The target is a DUF559 domain-containing protein from Alphaproteobacteria. The site is a mostly helical surface with flanking loops, where nonpolar side chains lie among arginines.

Target sequence: MSRSDRAAARNVAVLRARALRRTPSLPEGLLWQVLRTRPGDLKFRFQHPFERCTVDFYCPAARMVVEVDGDSHTMGSNPQRDAARDRWLATKGLHVLRFDAADVLRDVESVLRAILLAARR

Starting binder, a 64-residue minibinder: SDKERLVKKYSKKNRKRFKKLAELDESGEDDEEAVEEIMSKLVKTIKEFQKKYRRLEREERRRQ

The two are predicted to dock like this:
């Protein structure tokens, strides 16, 4: 396939994944509400698909993934699967931050501050 | 528990708002008025929720 054909195929896959997105859980929605405002002039994408997984939040400029753990709407909180997923994302040059759902529920602004701090590194 | 009931209540209360916000973001057709209306309601609801959630956590710590 030509370079333009591969780019078009990736765009179609992204659009299909967006059409299949699930309804956010409360902790995901709380975090999305603040991340959607382009905090620190950073664009975050909600439920962004990659080849082998869909991540809760993705910031391309920081090459950062943000995940909320303990959410019943995710694949579950299996530490072995989380570690394998994080390793795969690292092979793509992505930095993964992981927050407990309880921390988001308690203080979403504190979670936001941690995300922005990590994005500057 | 009381925290679990609160989470369930606010999850149900805001389910359609989060779903609509995600749909508007994905479509690329920004209805700025619709987004602003949803965001205004979400900001208010989030503040309400977090105040109640923190209170319940403080109450739990006192009992332990």
């Amino acid at each position: 396939m030509s370079r333009s054909d591969r780019a078009a195929a990736r765009n179609v896959a992204v659009l299909r994944a967006r059409a299949l997105r699930r309804t956010p859980s409360l902790p995901e929605g709380l975090l999305w509400q603040v991340l959607r405002t382009r905090p620190g002039d950073l664009k975050f994408r909600f439920q962004h698909p990659f080849e082998r997984c869909t991540v809760d939040f993705y910031c391309p400029a920081a090459r950062m993934v943000v995940e909320v753990d303990g959410d019943s709407h995710t694949m579950g909180s299996n530490p072995q699967r989380d570690a394998a997923r994080d390793r795969w994302l690292a092979t793509k040059g992505l930095h993964v931050l992981r927050f407990d759902a309880a921390d988001v529920l308690r203080d979403v602004e504190s979670v936001l501050r941690a995300i922005l701090l990590a994005a500057r590194r | 528990s009381d925290k679990e009931r609160l989470v369930k209540k606010y999850s149900k209360k805001n389910r359609k708002r989060f779903k609509k916000l995600a749909e508007l973001d994905e479509s690329g057709e920004d209805d700025e008025e619709a987004v602003e209306e949803i965001m205004s309601k979400l900001v208010k609801t989030i503040k309400e929720f977090q105040k109640k959630y923190r209170r319940l956590e403080r109450e739990e710590r006192r009992r332990q």

The binder meets the site with two helices. The first reaches the target's Pro24, Leu26, Trp32 and Arg36, while the second runs past Gln33 and Leu30 to Leu105 and Arg106. All structures and binding effects here are model predictions, and experiments might show something different. Each design is compared with the baseline, the best design up to that point.

## Design 1: position 18

F18Q is strongly disfavored by the calculation. In the starting binder, Phe18 of the first helix rests on the target's Pro24, Leu26 and Gly29; with glutamine, the binder cannot be placed reliably. A polar amide is probably a poor cover for this nonpolar patch.

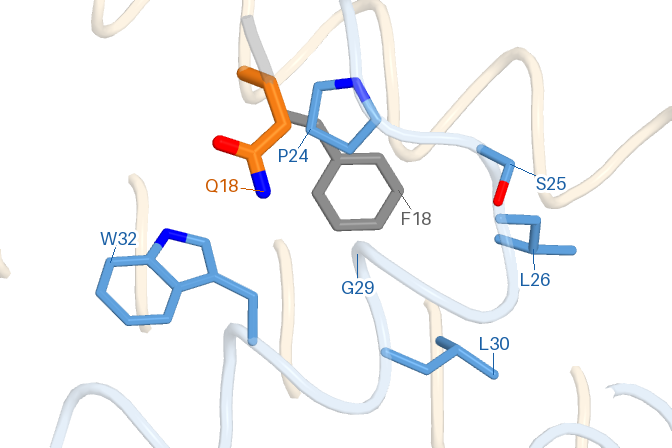
F18Q laid onto the baseline pose near the target's Pro24, Leu26 and Gly29, with the old side chain gray, the new one orange and target residues blue. Only one of the repeated predictions is pictured each time, with dashes for its possible hydrogen bonds; the text goes by what most predictions agree on, which may be fewer bonds.

## Design 2: positions 18 and 26

The calculation strongly disfavors F18A with E26D, and the docking is again uncertain. Alanine removes the ring over the Pro24 patch, while aspartate shortens the binder's Glu26, which forms a salt bridge with target Arg21. Either loss could matter.

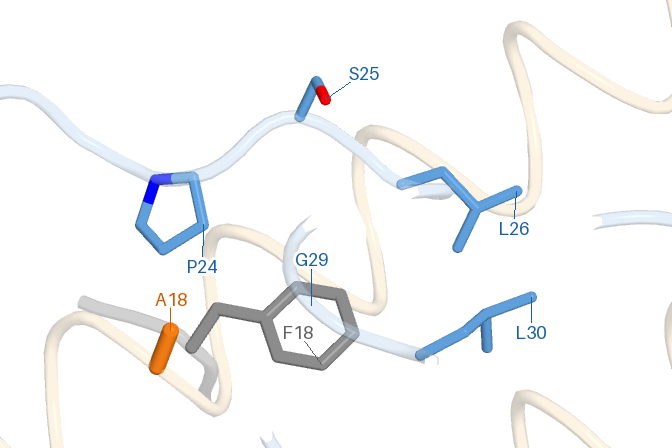
F18A superposed on the baseline pose, with target Pro24, Leu26 and Gly29.

## Design 3: position 39

M39N is favored and becomes the baseline. Met39, on the second helix, lies against target Gln33, whereas Asn39 only grazes Gln33 and Arg36. Elsewhere, the binder's Leu42 settles against Gln33 and its Leu21 backbone hydrogen-bonds to target Trp32, although its Asp25 loses a salt bridge to Arg36. A smaller, polar residue may let the helices sit better in these polar surroundings.

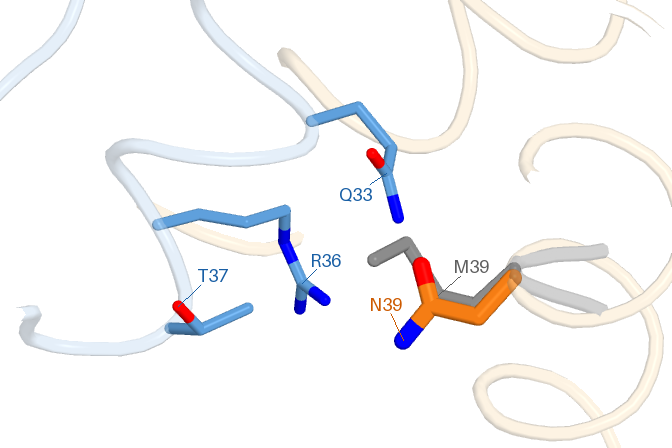
M39N beside target Gln33, Arg36 and Thr37.

## Design 4: positions 22 and 35

Together, A22V and V35A are favored, and both are carried forward. Like alanine, the binder's Val22 touches target Pro24 and Phe46, but with more nonpolar bulk. Ala35 gives up valine's faint contact with target Arg36, and the backbone hydrogen bonds from binder positions 21 and 22 disappear. Fuller packing at 22 could explain the gain, but neither replacement is tried alone.

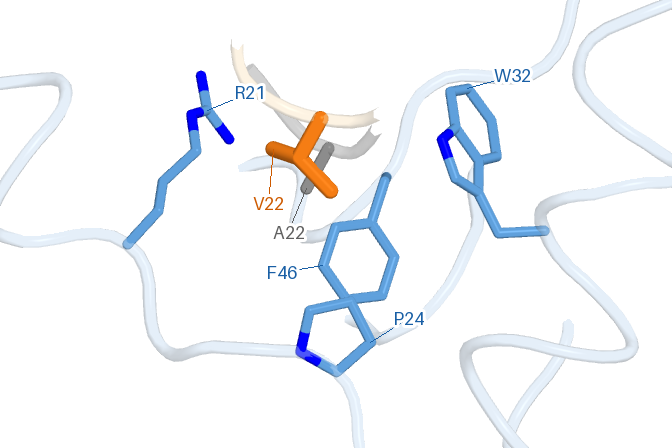
A22V among target Arg21, Pro24, Trp32 and Phe46.

## Design 5: positions 18 and 43

F18M with V43K is neither favored nor disfavored, so the baseline stays. Met18 covers the same target patch as phenylalanine and also reaches Ser25, suggesting that a long, flexible nonpolar chain can stand in for the ring. On the second helix, Lys43 lies along target Gln33, which valine only brushes.

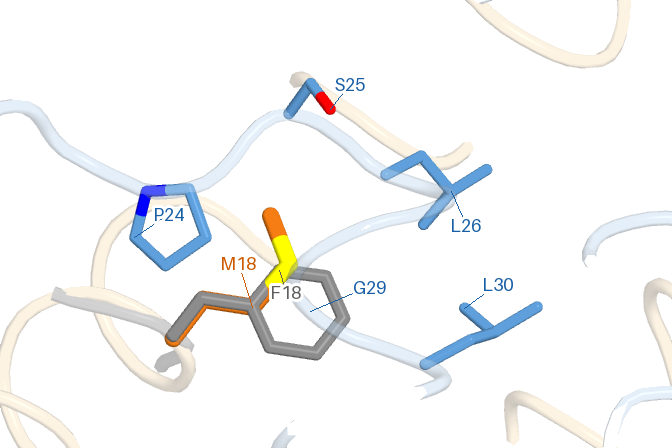
F18M over target Pro24, Ser25, Leu26 and Gly29.

## Design 6: positions 18, 43 and 46

The calculation favors F18M, V43K and I46F, and all three enter the baseline. Because the first two are neutral as a pair, the gain points to I46F, at least in their company. The binder's Ile46 touches target Leu30 and Gln33; the broader ring also spans Leu26 and Gly29, where the absence of a side chain plausibly leaves room for it.

Met18 now rests on target Pro24 and Leu26, and Lys43 on Gln33. The binder's Leu42 leaves Gln33, but its Leu21 gains packing against Trp32, and its Asp25 hydrogen-bonds to Trp32 and recovers the Arg36 salt bridge.

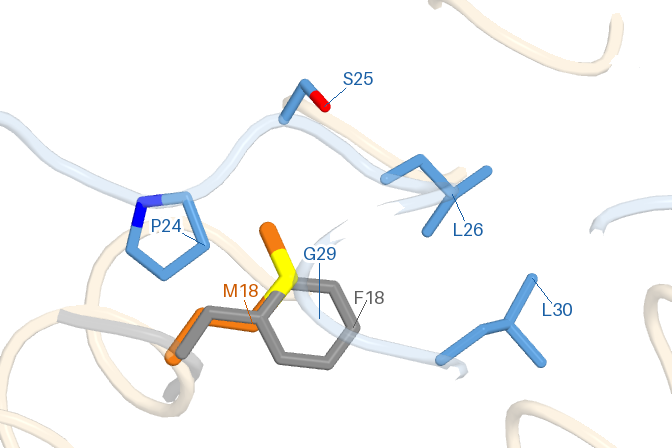
F18M with target Pro24, Leu26, Gly29 and Leu30.

## Design 7: positions 54 and 57

R54A with E57L is disfavored. Both positions lie late in the second helix and face target Arg106. Alanine loses Arg54's hydrogen bond to that residue's backbone, while leucine keeps Glu57's side-chain contact but cannot form its salt bridge. The binder's Gln50 also loses its bond to the target's Val104 backbone. Nonpolar contact seems a poor substitute for this polar network.

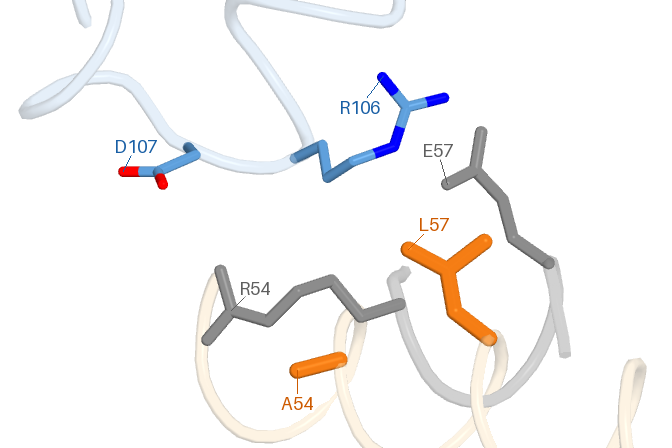
E57L and R54A next to target Arg106 and Asp107.

## Design 8: positions 10 and 50

Y10Q and Q50V are strongly disfavored as a pair, and no dependable complex emerges. In the baseline, Tyr10 leans on target Leu26, while Gln50 touches Leu30 and hydrogen-bonds to the backbone of Val104 and Leu105. Glutamine lacks tyrosine's aromatic face, and valine's side chain cannot make those bonds, so either could be responsible.

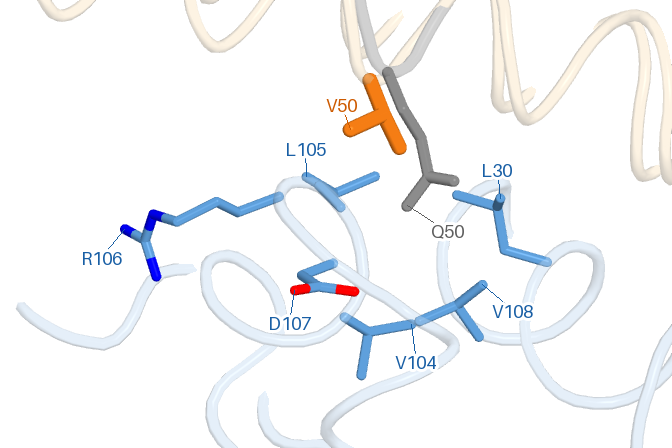
Q50V overlaid on the baseline pose near target Leu30, Val104 and Leu105.

## Design 9: positions 21 and 57

The calculation disfavors L21Y with E57D. The binder's Tyr21 keeps leucine's contacts with target Trp32 and Arg36 and adds Gln33, but nearby Asp25 loses its hydrogen bond to Trp32 and Asn39 rearranges its hold on Gln33. Asp57 retains the salt bridge to target Arg106 without glutamate's packing, and the binder's Arg61 comes close to that like charge. Crowding by the ring or the acid's shorter reach may be the cost.

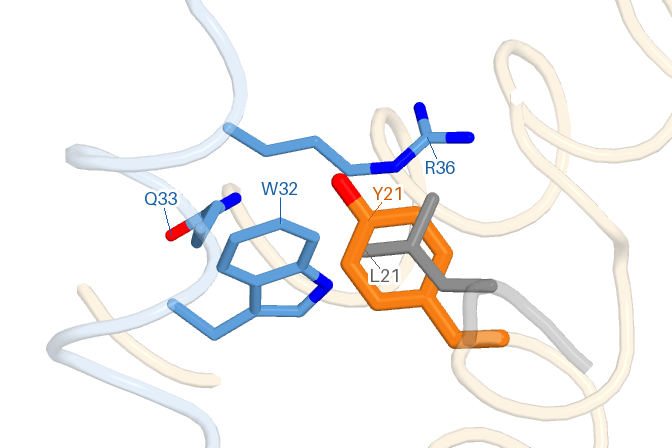
L21Y against target Trp32, Gln33 and Arg36.

## Design 10: positions 43, 53 and 54

K43H, Y53F and R54S are jointly disfavored. Phe53 preserves tyrosine's contacts with target Leu105 and Arg106. His43, however, only skims Gln33, and Ser54 loses the hydrogen bond to the Arg106 backbone. The binder's Asp25 also loses its polar links to Trp32 and Arg36. These losses are likelier causes than the missing tyrosine hydroxyl, though none is isolated.

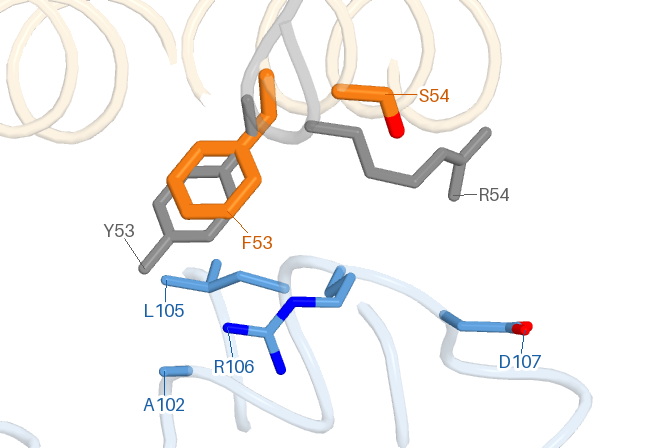
Y53F and R54S near target Leu105, Arg106 and Asp107.

## Design 11: position 34

A34E leaves the calculation essentially unchanged and is not kept. Neither alanine nor glutamate at this second-helix position makes lasting contact with the target, so the added charge presumably has little to act on.

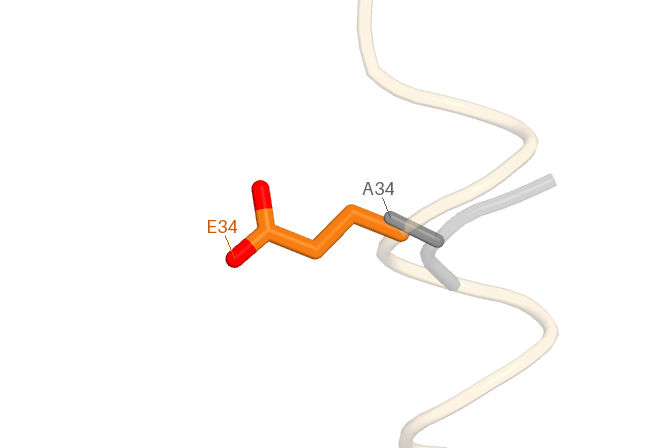
A34E, with no target residue near enough to be drawn.

## Design 12: positions 10 and 57

Y10N with E57K is strongly disfavored, leaving the binder's position unresolved. Asparagine removes the ring that covers target Leu26, and lysine puts a positive charge where Glu57 pairs with target Arg106. Lost packing and charge repulsion are both plausible causes.

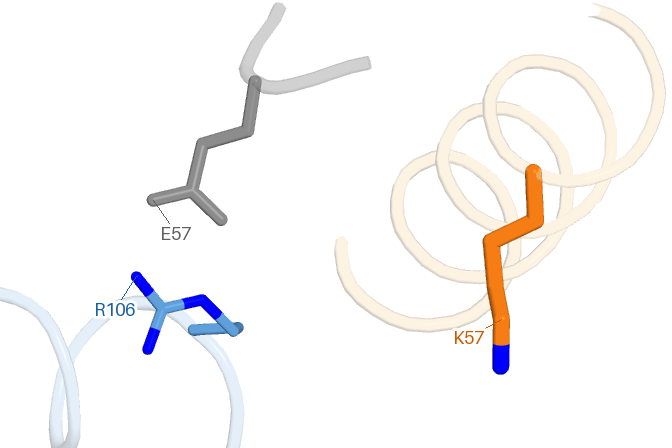
E57K placed on the baseline pose beside target Arg106.

## Design 13: position 26

The calculation is indifferent to E26R, and the baseline keeps glutamate. The salt bridge to target Arg21 goes, and the new arginine approaches the like-charged Arg16. In exchange it touches target Leu20 and hydrogen-bonds to the backbone of target Phe46 and Gln47. The new contacts may offset the loss, so the salt bridge appears replaceable.

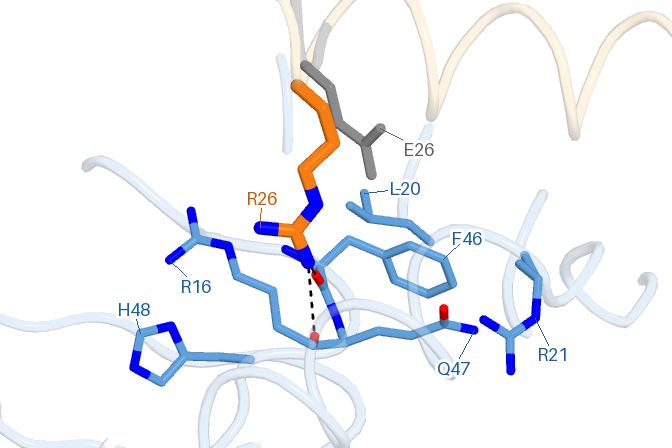
E26R amid target Arg16, Leu20, Arg21, Phe46 and Gln47.

## Design 14: positions 11 and 46

S11F with F46L is disfavored. On the first helix, Phe11 lies against target Ser25 and Leu26, going beyond serine's light touch on Leu26. The binder's Leu46, however, keeps only Leu30, giving up Leu26, Gly29 and Gln33. Together with design 6, this suggests that a ring fills position 46 better than a branched aliphatic chain.

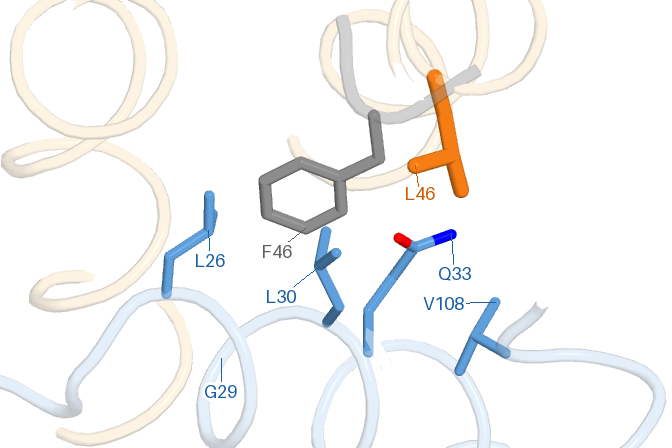
F46L facing target Leu26, Gly29, Leu30 and Gln33.

## Design 15: positions 25, 35 and 57

The calculation strongly disfavors D25W, A35W and E57Q, and finds no trustworthy arrangement. The binder loses the acids that pair with target Arg36 and Arg106, along with Asp25's means of hydrogen-bonding to Trp32. Both new tryptophans also need room near Arg36, which Ala35 only just reaches. Charge loss and crowding cannot be separated here.

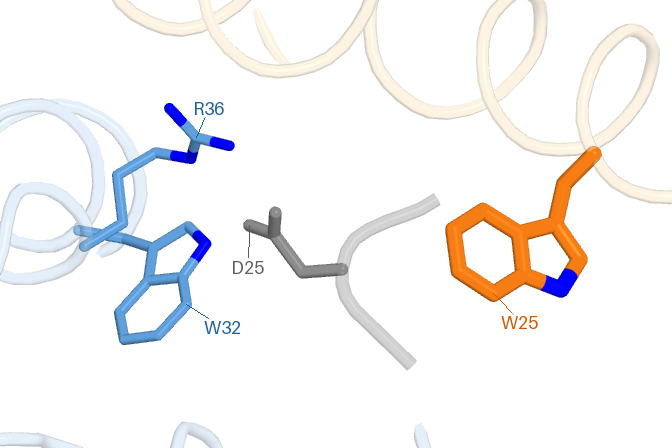
D25W superposed on the baseline pose by target Trp32 and Arg36.

## Design 16: positions 7, 26 and 53

V7G, E26T and Y53F are strongly disfavored in combination, and the binding mode is unclear. Glycine removes Val7's contact with target Leu26 and may loosen the first helix. Threonine gives up the salt bridge to target Arg21, and phenylalanine drops a hydroxyl near Leu105 and Arg106. Earlier designs make V7G a reasonable suspect, without proving it.

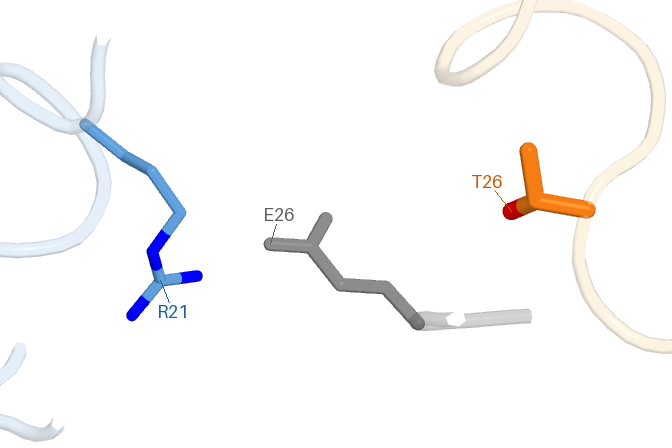
E26T overlaid on the baseline pose near target Arg21.

## Design 17: positions 10, 21 and 46

Y10R, L21R and F46I are strongly disfavored, with no reliable placement of the binder. One arginine replaces the ring against target Leu26, and the other replaces the leucine against Trp32 and Arg36, where it risks repulsion. Isoleucine probably surrenders the wider coverage at 46, but earlier baselines dock with it, so it is unlikely to be the whole explanation.

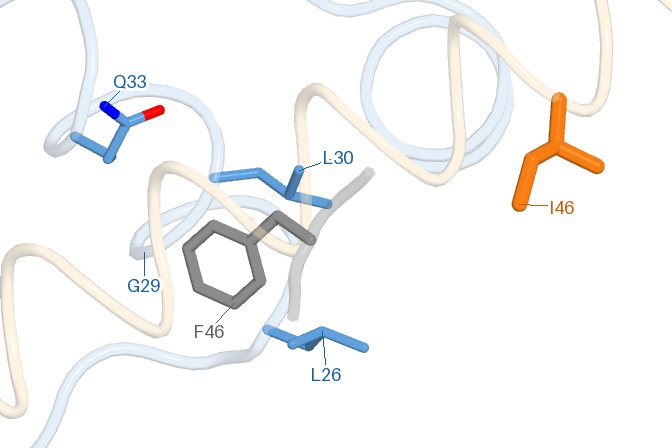
F46I laid onto the baseline pose with target Leu26, Gly29, Leu30 and Gln33.

## The resulting binder

The best design overall is design 6, which carries F18M, A22V, V35A, M39N, V43K and I46F. The calculation strongly favors it over the start and predicts its interface with confidence.

Final sequence: SDKERLVKKYSKKNRKRMKKLVELDESGEDDEEAAEEINSKLKKTFKEFQKKYRRLEREERRRQ

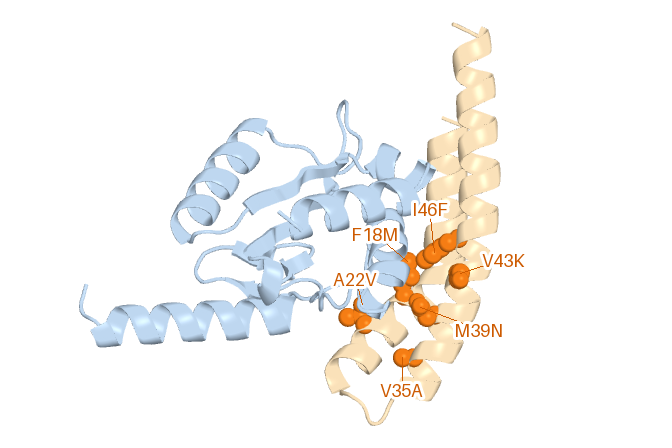
The whole final complex, with the target pale blue, the binder pale orange and side chains that differ from the start as orange spheres.

## What the target asks of a binder

The predictions favor broad nonpolar cover over the target's Pro24, Leu26, Gly29 and Leu30. On the binder, this means phenylalanine at 46 and a large nonpolar residue, methionine or phenylalanine, at 18, supported by Val7, Tyr10, Val22 and Phe49. The binder's Leu21 covers target Trp32, and a ring at 53 covers Leu105 and Arg106.

Around this core, the favored design uses polar side chains. The binder's Asn39 and Lys43 flank target Gln33, its Asp25 and Glu57 pair with Arg36 and Arg106, and its Gln50 and Arg54 bond to the backbone from Val104 to Arg106. Binder position 34 tolerates glutamate, and position 26 tolerates arginine.

The predictions argue against glutamine at 18. They also caution against small or polar residues at 7, 10 and 18, a smaller side chain at 46, tyrosine or arginine at 21, and loss of the polar contacts at 25, 50, 54 and 57, although these cautions rest on combined replacements.